# Nanobody substitutions against a Pseudomonas nucleotidyltransferase domain protein

The target is a polymerase beta nucleotidyltransferase domain-containing protein from Pseudomonas, possibly a single domain of it. Its binding site spans helices, strands and loops.

Target sequence: MKKLDITIIKNAQRETAKLEFDRATSTLSIAFADGTQKTYSDIDIYVCFGLLRRDFNEVTFLCKGSKVNVYPSAMASQMSSGLVAYEVTMGEPDAKLVRIFDYEENNLTNDINEQIVYRNKWAESLQSH

Starting binder, a 119-residue nanobody: QVQLVESGGGMVQPGGSLRLSCAASGFSLSPYYMSWVRRAPGKGPEWVSYISKDGDIALYADSVKGRFTISRDNAKNTLYLQMNSLKPEDTALYYCARTEPMSETLPYWGQGTQVTVSS

Structure prediction before any mutation:
């Protein structure tokens, strides 16, 4: 079980939320300053974080894993439980590995489906026919 | 000609150590993500370790985490895998591979280097 603090925006105020995760069980827990707690289990921590963001849609999670253009490959999911993912740029086959809980302020979404759509469009932008 | 040549394998007792090397020729390693993959007898390929272009992120399969260390020396065009506390289940043919982002294919494979861990 690893512990980590992240920055969120809740009610227009920056605050700290506490994460705990276990990559062996693909389990992610969050505790908010008001005492609210939730726990998620799924195929990897990236998906758990997606479920978390969906449930707390009024909260902004200032994490690289919240960026529209950040998504794990199958290998990154397998080897990091989704804690590391690729930041892609449309039309560019190269991409940067990022840690999903690292700080980020820009281009964020609480909808993992938007991230999936972006990844699929990125893949299409690289196809040659 | 583009090549990846693995070396440093051998026979070792359980608890022993080996250091694998992967020398690239015909291209520079520096713009690429690199990985180690292994194939145990009768099994399919297994990702062992993965390293970012500048070495700032290194990932490991759970079965080797804490025992293996991936590193790279871009100036020497070489990838390394330090393997400590070796177990019989680490017995495999080890390959280095150039990895494209988001790709599930590893288009460049070396010949592999055999690691055998037995009493």
């Amino acid at each position: 079980m690893k512990k980590l603090d992240i920055t969120i925006i809740k009610n227009a105020q920056r605050e700290t939320a506490k994460l705990e995760f276990d990559r062996a069980t693909s389990t992610l827990s969050i505790a908010f300053a008001d005492g609210t707690q939730k726990t998620y289990s799924d195929i990897d921590i990236y998906v758990c974080f997606g479920l978390l963001r969906r449930d707390f849609n009024e909260v902004t999670f200032l994490c690289k894993g919240s960026k529209v253009n950040v998504y794990p490959s199958a290998m990154a999911s397998q080897m990091s439980s989704g804690l590391v993912a690729y930041e892609v740029t449309m039309g560019e086959p190269d991409a940067k590995l990022v840690r999903i809980f690292d700080y980020e302020e820009n281009n964020l979404t609480n909808d993992i489906n938007e991230q999936i759509v972006y990844r699929n469009k990125w893949a299409e932008s690289l196809q040659s026919h | 000609q583009v090549q990846l040549v693995e070396s440093g394998g051998g026979m070792v007792q359980p608890g022993g150590s080996l250091r694998l090397s992967c020398a690239a020729s015909g291209f520079s390693l520096s713009p690429y993500y690199m990985s180690w993959v292994r194939r145990a007898p009768g099994k399919g390929p297994e990702w062992v370790s993965y390293i970012s272009k500048d070495g700032d992120i290194a990932l490991y399969a759970d079965s080797v985490k804490g025992r293996f260390t991936i590193s790279r020396d871009n100036a020497k065009n070489t990838l390394y895998l330090q393997m400590n506390s070796l177990k019989p289940e680490d017995t495999a043919l080890y390959y280095c591979a150039r990895t494209e982002p988001m790709s599930e294919t590893l288009p460049y494979w070396g010949q592999g280097t055999q690691v055998t861990v037995s009493s």

Numbering runs sequentially along each chain, without an antibody scheme. The site presents greasy side chains, including M75, M79, V84, Y86 and L97, alongside charged D94, R99 and R119. All structures and binding effects described here are computed rather than measured. Each step modifies the running best, initially the starting binder.

## Step 1: P101W and M102D

The P101W, M102D form of the binder is predicted to grip the target less tightly. In CDR3, P101 originally rests against target Y86, D94 and A95, while M102 reaches a pocket lined by target Y71, P72, S73, Y86, R119 and W122. The variant cannot be placed reliably. Added bulk or a buried charge could be responsible, and both substitutions are dropped.

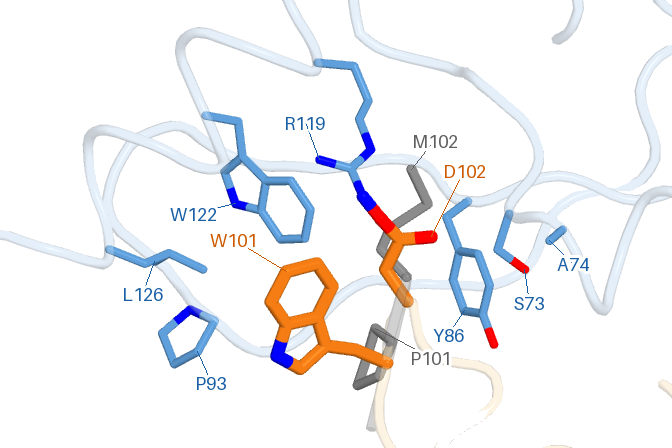
P101W and M102D near target Y86, R119 and W122, with old side chains gray, new ones orange and target residues blue. Here and below, any dashes link polar atoms that lie close in one sampled model; the discussion ignores those that don't recur across predictions.

## Step 2: I57T and P101L

With I57T and P101L present, the binder's hold is expected to loosen. I57 in CDR2 lies against target strand residues V84, L97, V98 and R99. Threonine offers them less hydrophobic surface, and leucine removes proline's restraint on CDR3. Either might hurt, but no dependable complex emerges, and neither is kept.

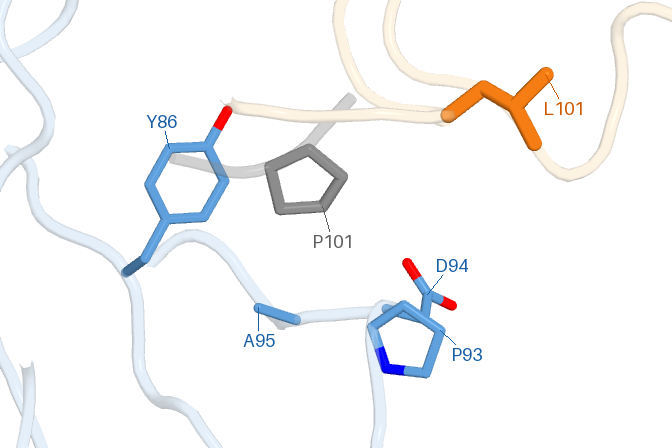
P101L laid onto the earlier design's pose, beside target Y86, P93, D94 and A95.

## Step 3: K53P and E100R

After K53P and E100R, the predicted affinity is higher. Proline gives up the CDR2 salt bridge from K53 to target D94, and CDR3 position 100 has no stable contact before or after. Elsewhere, binder D56 gains a salt bridge to target R99, while binder D62 loses its pairing with target R23. The benefit may come indirectly through loop shape. Both substitutions enter the running best.

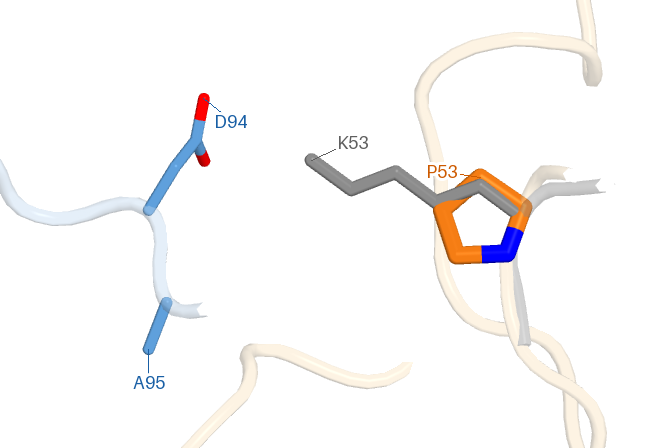
K53P beside target D94 and A95.

## Step 4: Y33I and I57K

The Y33I, I57K form grips far less tightly in the prediction. Y33 in CDR1 contacts target Y86 and L97 and hydrogen-bonds to the backbone of A95 and L97, which an isoleucine side chain cannot do. Lysine at 57 would bring positive charge to a greasy patch beside target R99. Both explanations are tentative, since the variant finds no convincing position. The pair is discarded.

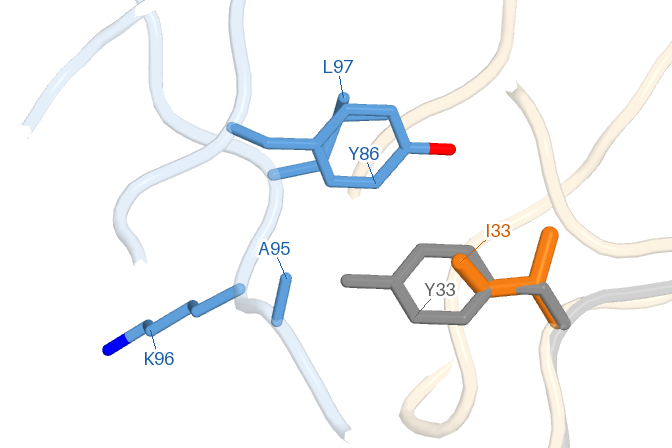
Y33I laid onto the earlier design's pose, with target Y86, A95, K96 and L97.

## Step 5: T99I and P101K

With T99I and P101K, the modelled hold loosens sharply. Binder T99 has no persistent contact in the running best, whereas P101 fits against target Y86, D94 and A95. A flexible lysine may suit that spot poorly despite the nearby acid, though the complex is too uncertain to tell. Neither substitution is retained.

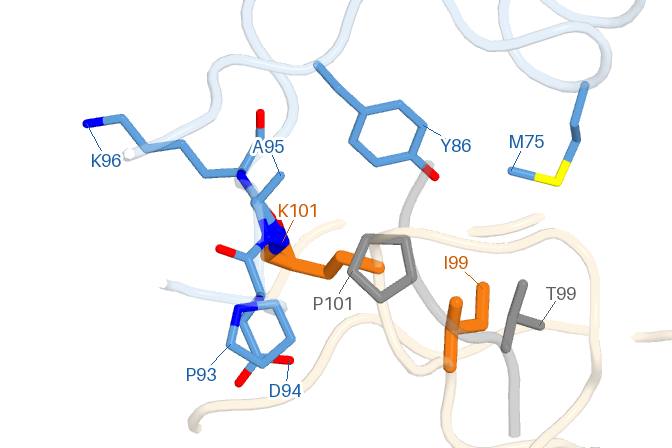
T99I and P101K with target M75, Y86, D94 and A95.

## Step 6: M102A and L106F

After M102A and L106F, the computed affinity is lower. Alanine still touches target Y86 and W122, and its backbone hydrogen-bonds to R119, but it no longer reaches Y71 or S73. Binder Y50 also loses target M75 and L97, although binder K65 gains a hydrogen bond to the target M79 backbone. Position 106 has no steady contact either way, so an underfilled pocket is the likelier cause. The running best stands.

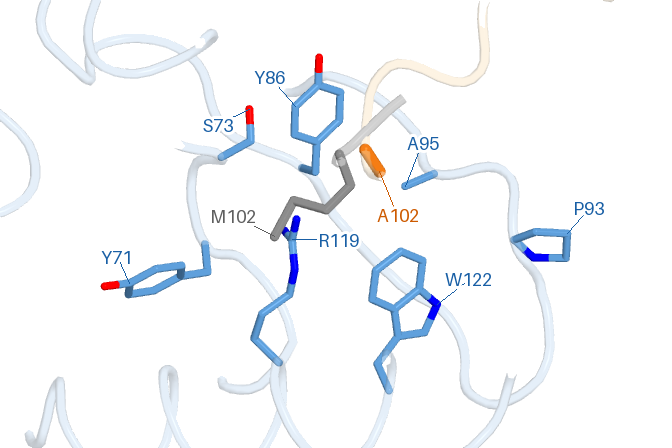
M102A among target Y71, S73, Y86, R119 and W122.

## Step 7: M102Q

The M102Q form is predicted to grip far less tightly. Methionine's contacts with target Y71, S73, Y86, R119 and W122 give way to an unreliable placement. Glutamine is similar in length, so this lone substitution suggests that reach is insufficient: a polar amide seems poorly suited to the aromatic lining. Methionine stays.

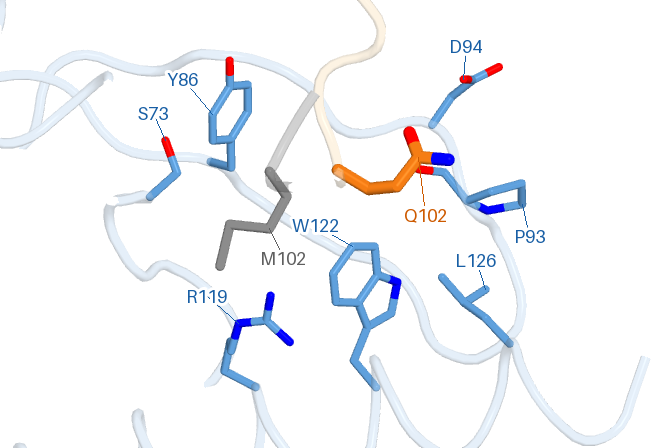
M102Q near target S73, Y86, R119 and W122.

## Step 8: Y50R and I57M

With Y50R and I57M, the hold is expected to loosen greatly. Y50 in CDR2 lies against target M75, Y86 and L97 and hydrogen-bonds to Y86. Arginine would put charge on that largely nonpolar surface, while methionine replaces branched I57 with a more flexible chain. No trustworthy structure separates these effects, and both are dropped.

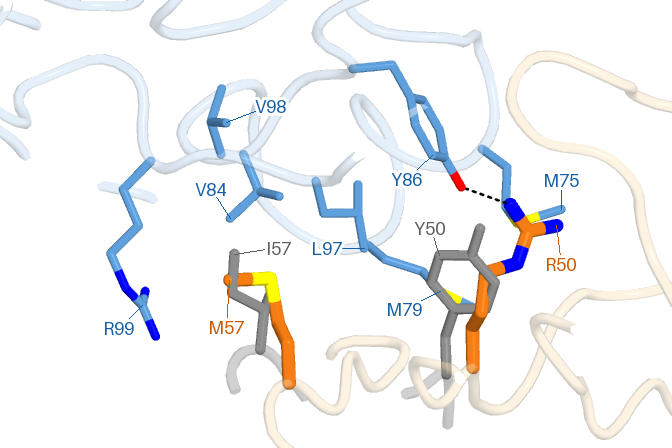
Y50R and I57M with target M75, V84, Y86, L97 and R99.

## Step 9: Y50S and M102W

After Y50S and M102W, the predicted affinity is much lower. Serine is probably too short to replace tyrosine against target M75, Y86 and L97, and tryptophan may crowd the pocket that holds binder M102. The binding geometry is unresolved, and the running best is unchanged.

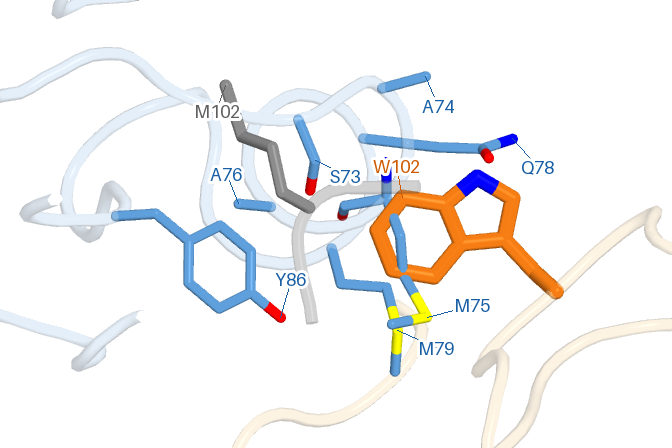
M102W laid onto the earlier design's pose, with target S73, M75, M79 and Y86.

## Step 10: Y50M and T99V

The Y50M, T99V form grips less tightly in the model. M50 keeps contact with target M75 but loses L97 and Y86, including the hydrogen bond. Binder V99 only grazes target M75, and binder D62 regains its salt bridge to target R23. These gains apparently cannot replace the tyrosine, and the pair is set aside.

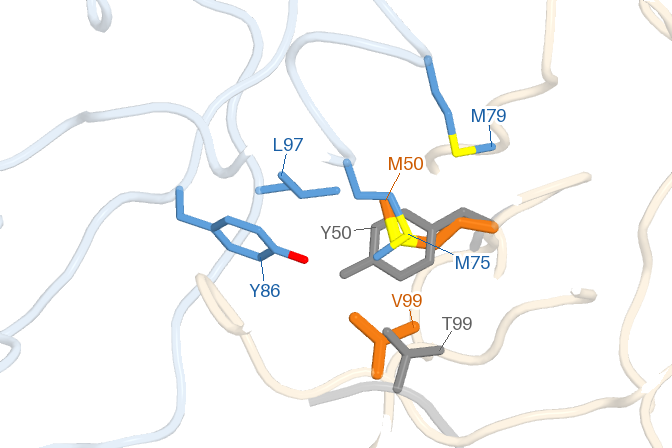
Y50M and T99V beside target M75, M79, Y86 and L97.

## Step 11: Y50M and I57W

With Y50M and I57W, the predicted hold loosens. M50 touches target M75 and M79 but again lacks the bond to Y86. W57 preserves isoleucine's contacts and adds a hydrogen bond to the target L97 backbone. However, binder D56 loses its bonds to target R99, and binder E104 its bond to target S73. The larger ring may disturb its neighbours, though its effect is not isolated. Neither substitution is kept.

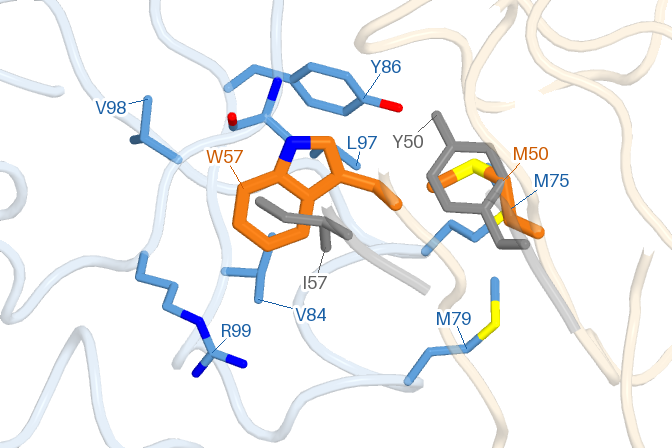
Y50M and I57W with target M75, M79, V84, L97 and R99.

## Step 12: S28T and M102Y

After S28T and M102Y, the computed affinity is higher. Y102 sits against target P72, S73, Y86, R119 and W122. It hydrogen-bonds to R119 and the P72 backbone, while its own backbone bonds to Y86. Position 28 in CDR1 makes no lasting contact, so the gain plausibly comes from a ring that fills the pocket and meets its polar groups. Both substitutions join the running best.

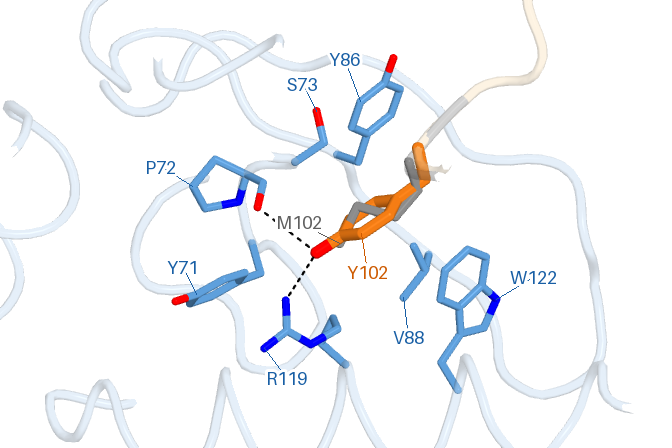
M102Y among target P72, S73, Y86, R119 and W122.

## Step 13: S103T and L106I

The S103T, L106I form is predicted to grip more tightly. Neither CDR3 position contacts the target consistently before or after, so contacts do not explain the result. Both new residues branch close to the backbone, which might steady the loop. They are carried forward together.

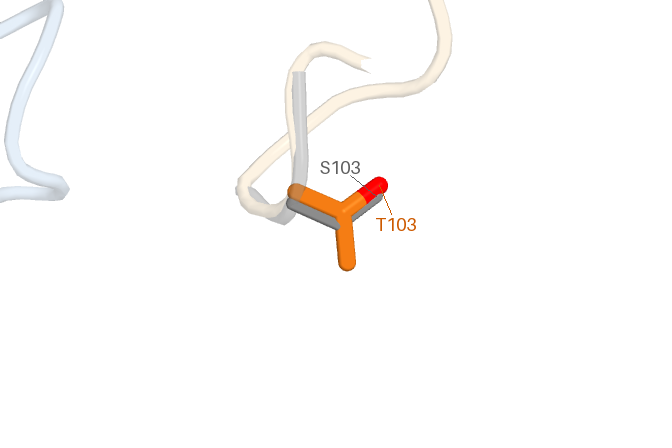
S103T, with no target residue close enough to draw.

## Step 14: T28S and Y102L

With T28S and Y102L, the modelled hold loosens greatly. The variant has no reliable placement. T28S merely restores the starting residue, so suspicion falls on leucine, which lacks tyrosine's flat ring and hydroxyl and may fit badly between target Y86 and W122. Hydrophobicity alone appears insufficient here. Both substitutions are rejected.

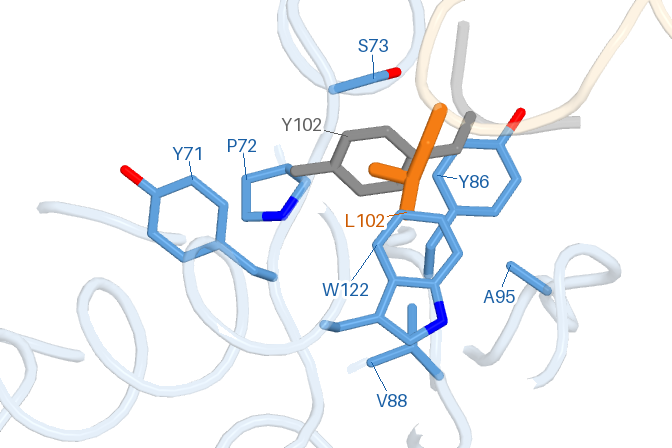
Y102L near target Y71, P72, Y86 and W122.

## Step 15: R100E and Y102F

After R100E and Y102F, the predicted affinity is about the same. F102 loses tyrosine's hydrogen bonds but keeps its packing partners and adds target Y71 and V88. Position 100 still has no stable contact. The ring may therefore matter more than the hydroxyl, although the substitutions could offset each other. The running best keeps R100 and Y102.

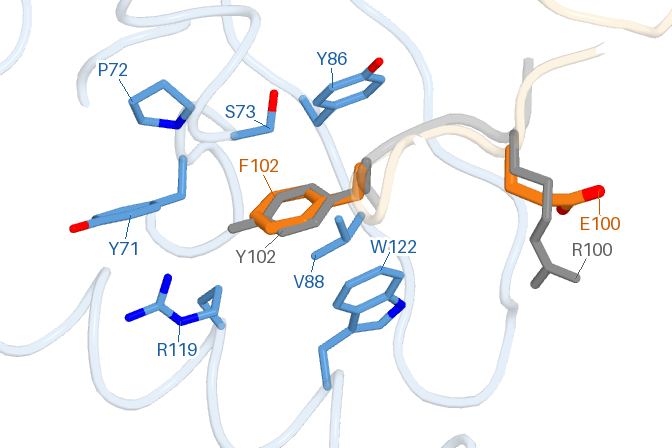
R100E and Y102F with target Y71, Y86, V88, R119 and W122.

## Step 16: Y50D and Y102T

The Y50D, Y102T form is expected to grip far less tightly. Both tyrosines engage target Y86. Aspartate would place a short, charged group by target M75 and L97, and threonine would probably leave space beside target W122. No credible complex is available to apportion the loss, and both tyrosines stay.

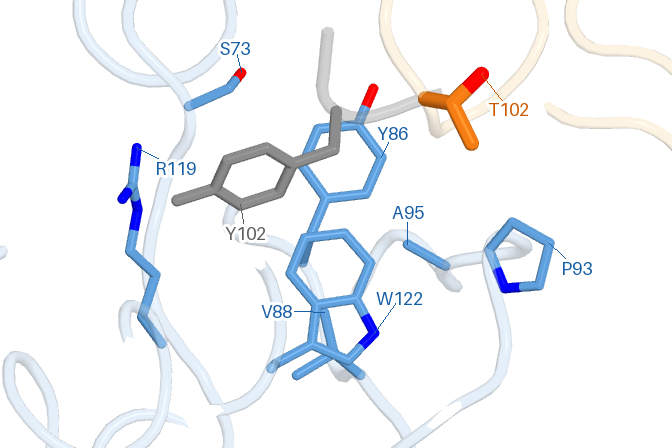
Y102T laid onto the earlier design's pose, near target S73, Y86, R119 and W122.

## Step 17: P107E

With P107E, the predicted hold tightens. Neither proline nor glutamate at this CDR3 position makes a sustained target contact, so the cause is not evident at the interface. A freer backbone or the added negative charge might help indirectly. The substitution is kept.

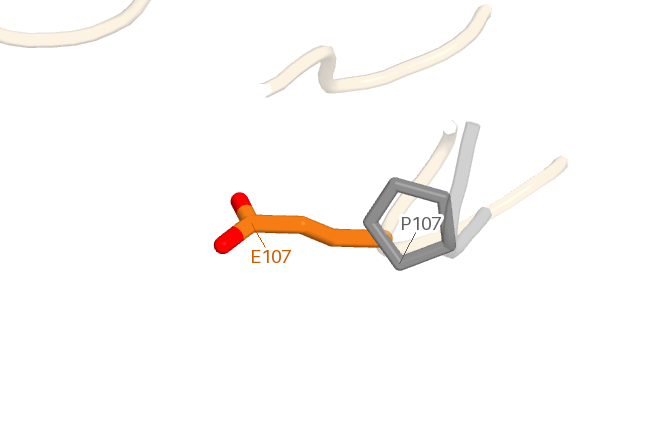
P107E, with no target residue near enough to show.

## The resulting design

The best design overall carries S28T, K53P, E100R, M102Y, S103T, L106I and P107E. It is predicted to bind far better than the starting binder, and its interface is modelled with confidence.

Final sequence: QVQLVESGGGMVQPGGSLRLSCAASGFTLSPYYMSWVRRAPGKGPEWVSYISPDGDIALYADSVKGRFTISRDNAKNTLYLQMNSLKPEDTALYYCARTRPYTETIEYWGQGTQVTVSS

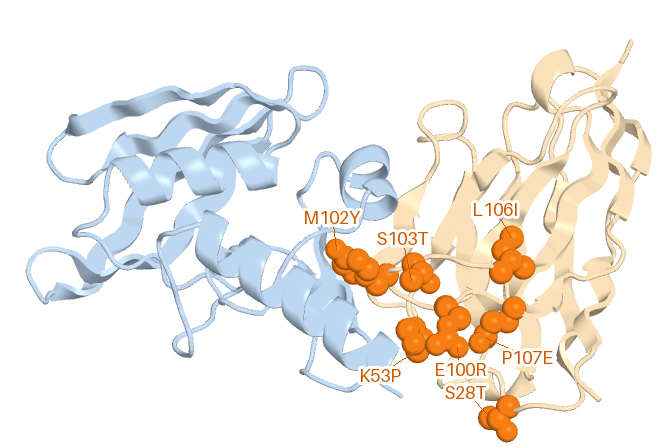
The whole final complex, with the target pale blue, the binder pale orange and side chains that differ from the start as orange spheres.

## What this target wants from a binder

The predictions favor a cluster of rings around target Y86. At binder position 102, they prefer tyrosine in the pocket formed with target P72, S73, R119 and W122, and phenylalanine appears comparable. Methionine is workable, while designs with alanine, glutamine or leucine fare worse. Binder Y50 combines packing against target M75 and L97 with a hydrogen bond to Y86, and binder Y33 bonds to the target backbone at A95 and L97. Compact P101 completes the cluster.

Beside it, the models favor aliphatic I57 and L59 over target V84, and framework W47 against target M75. Acidic residues supply polar links: binder D56 to target R99, and binder E104 to target S73 and Y86.

The predictions discourage shrinking the tyrosines or putting charge at binder positions 50, 57, 101 and 102, though most of that evidence comes from paired substitutions. They favor preserving this core while varying loop positions without steady contacts, such as 103, 106 and 107.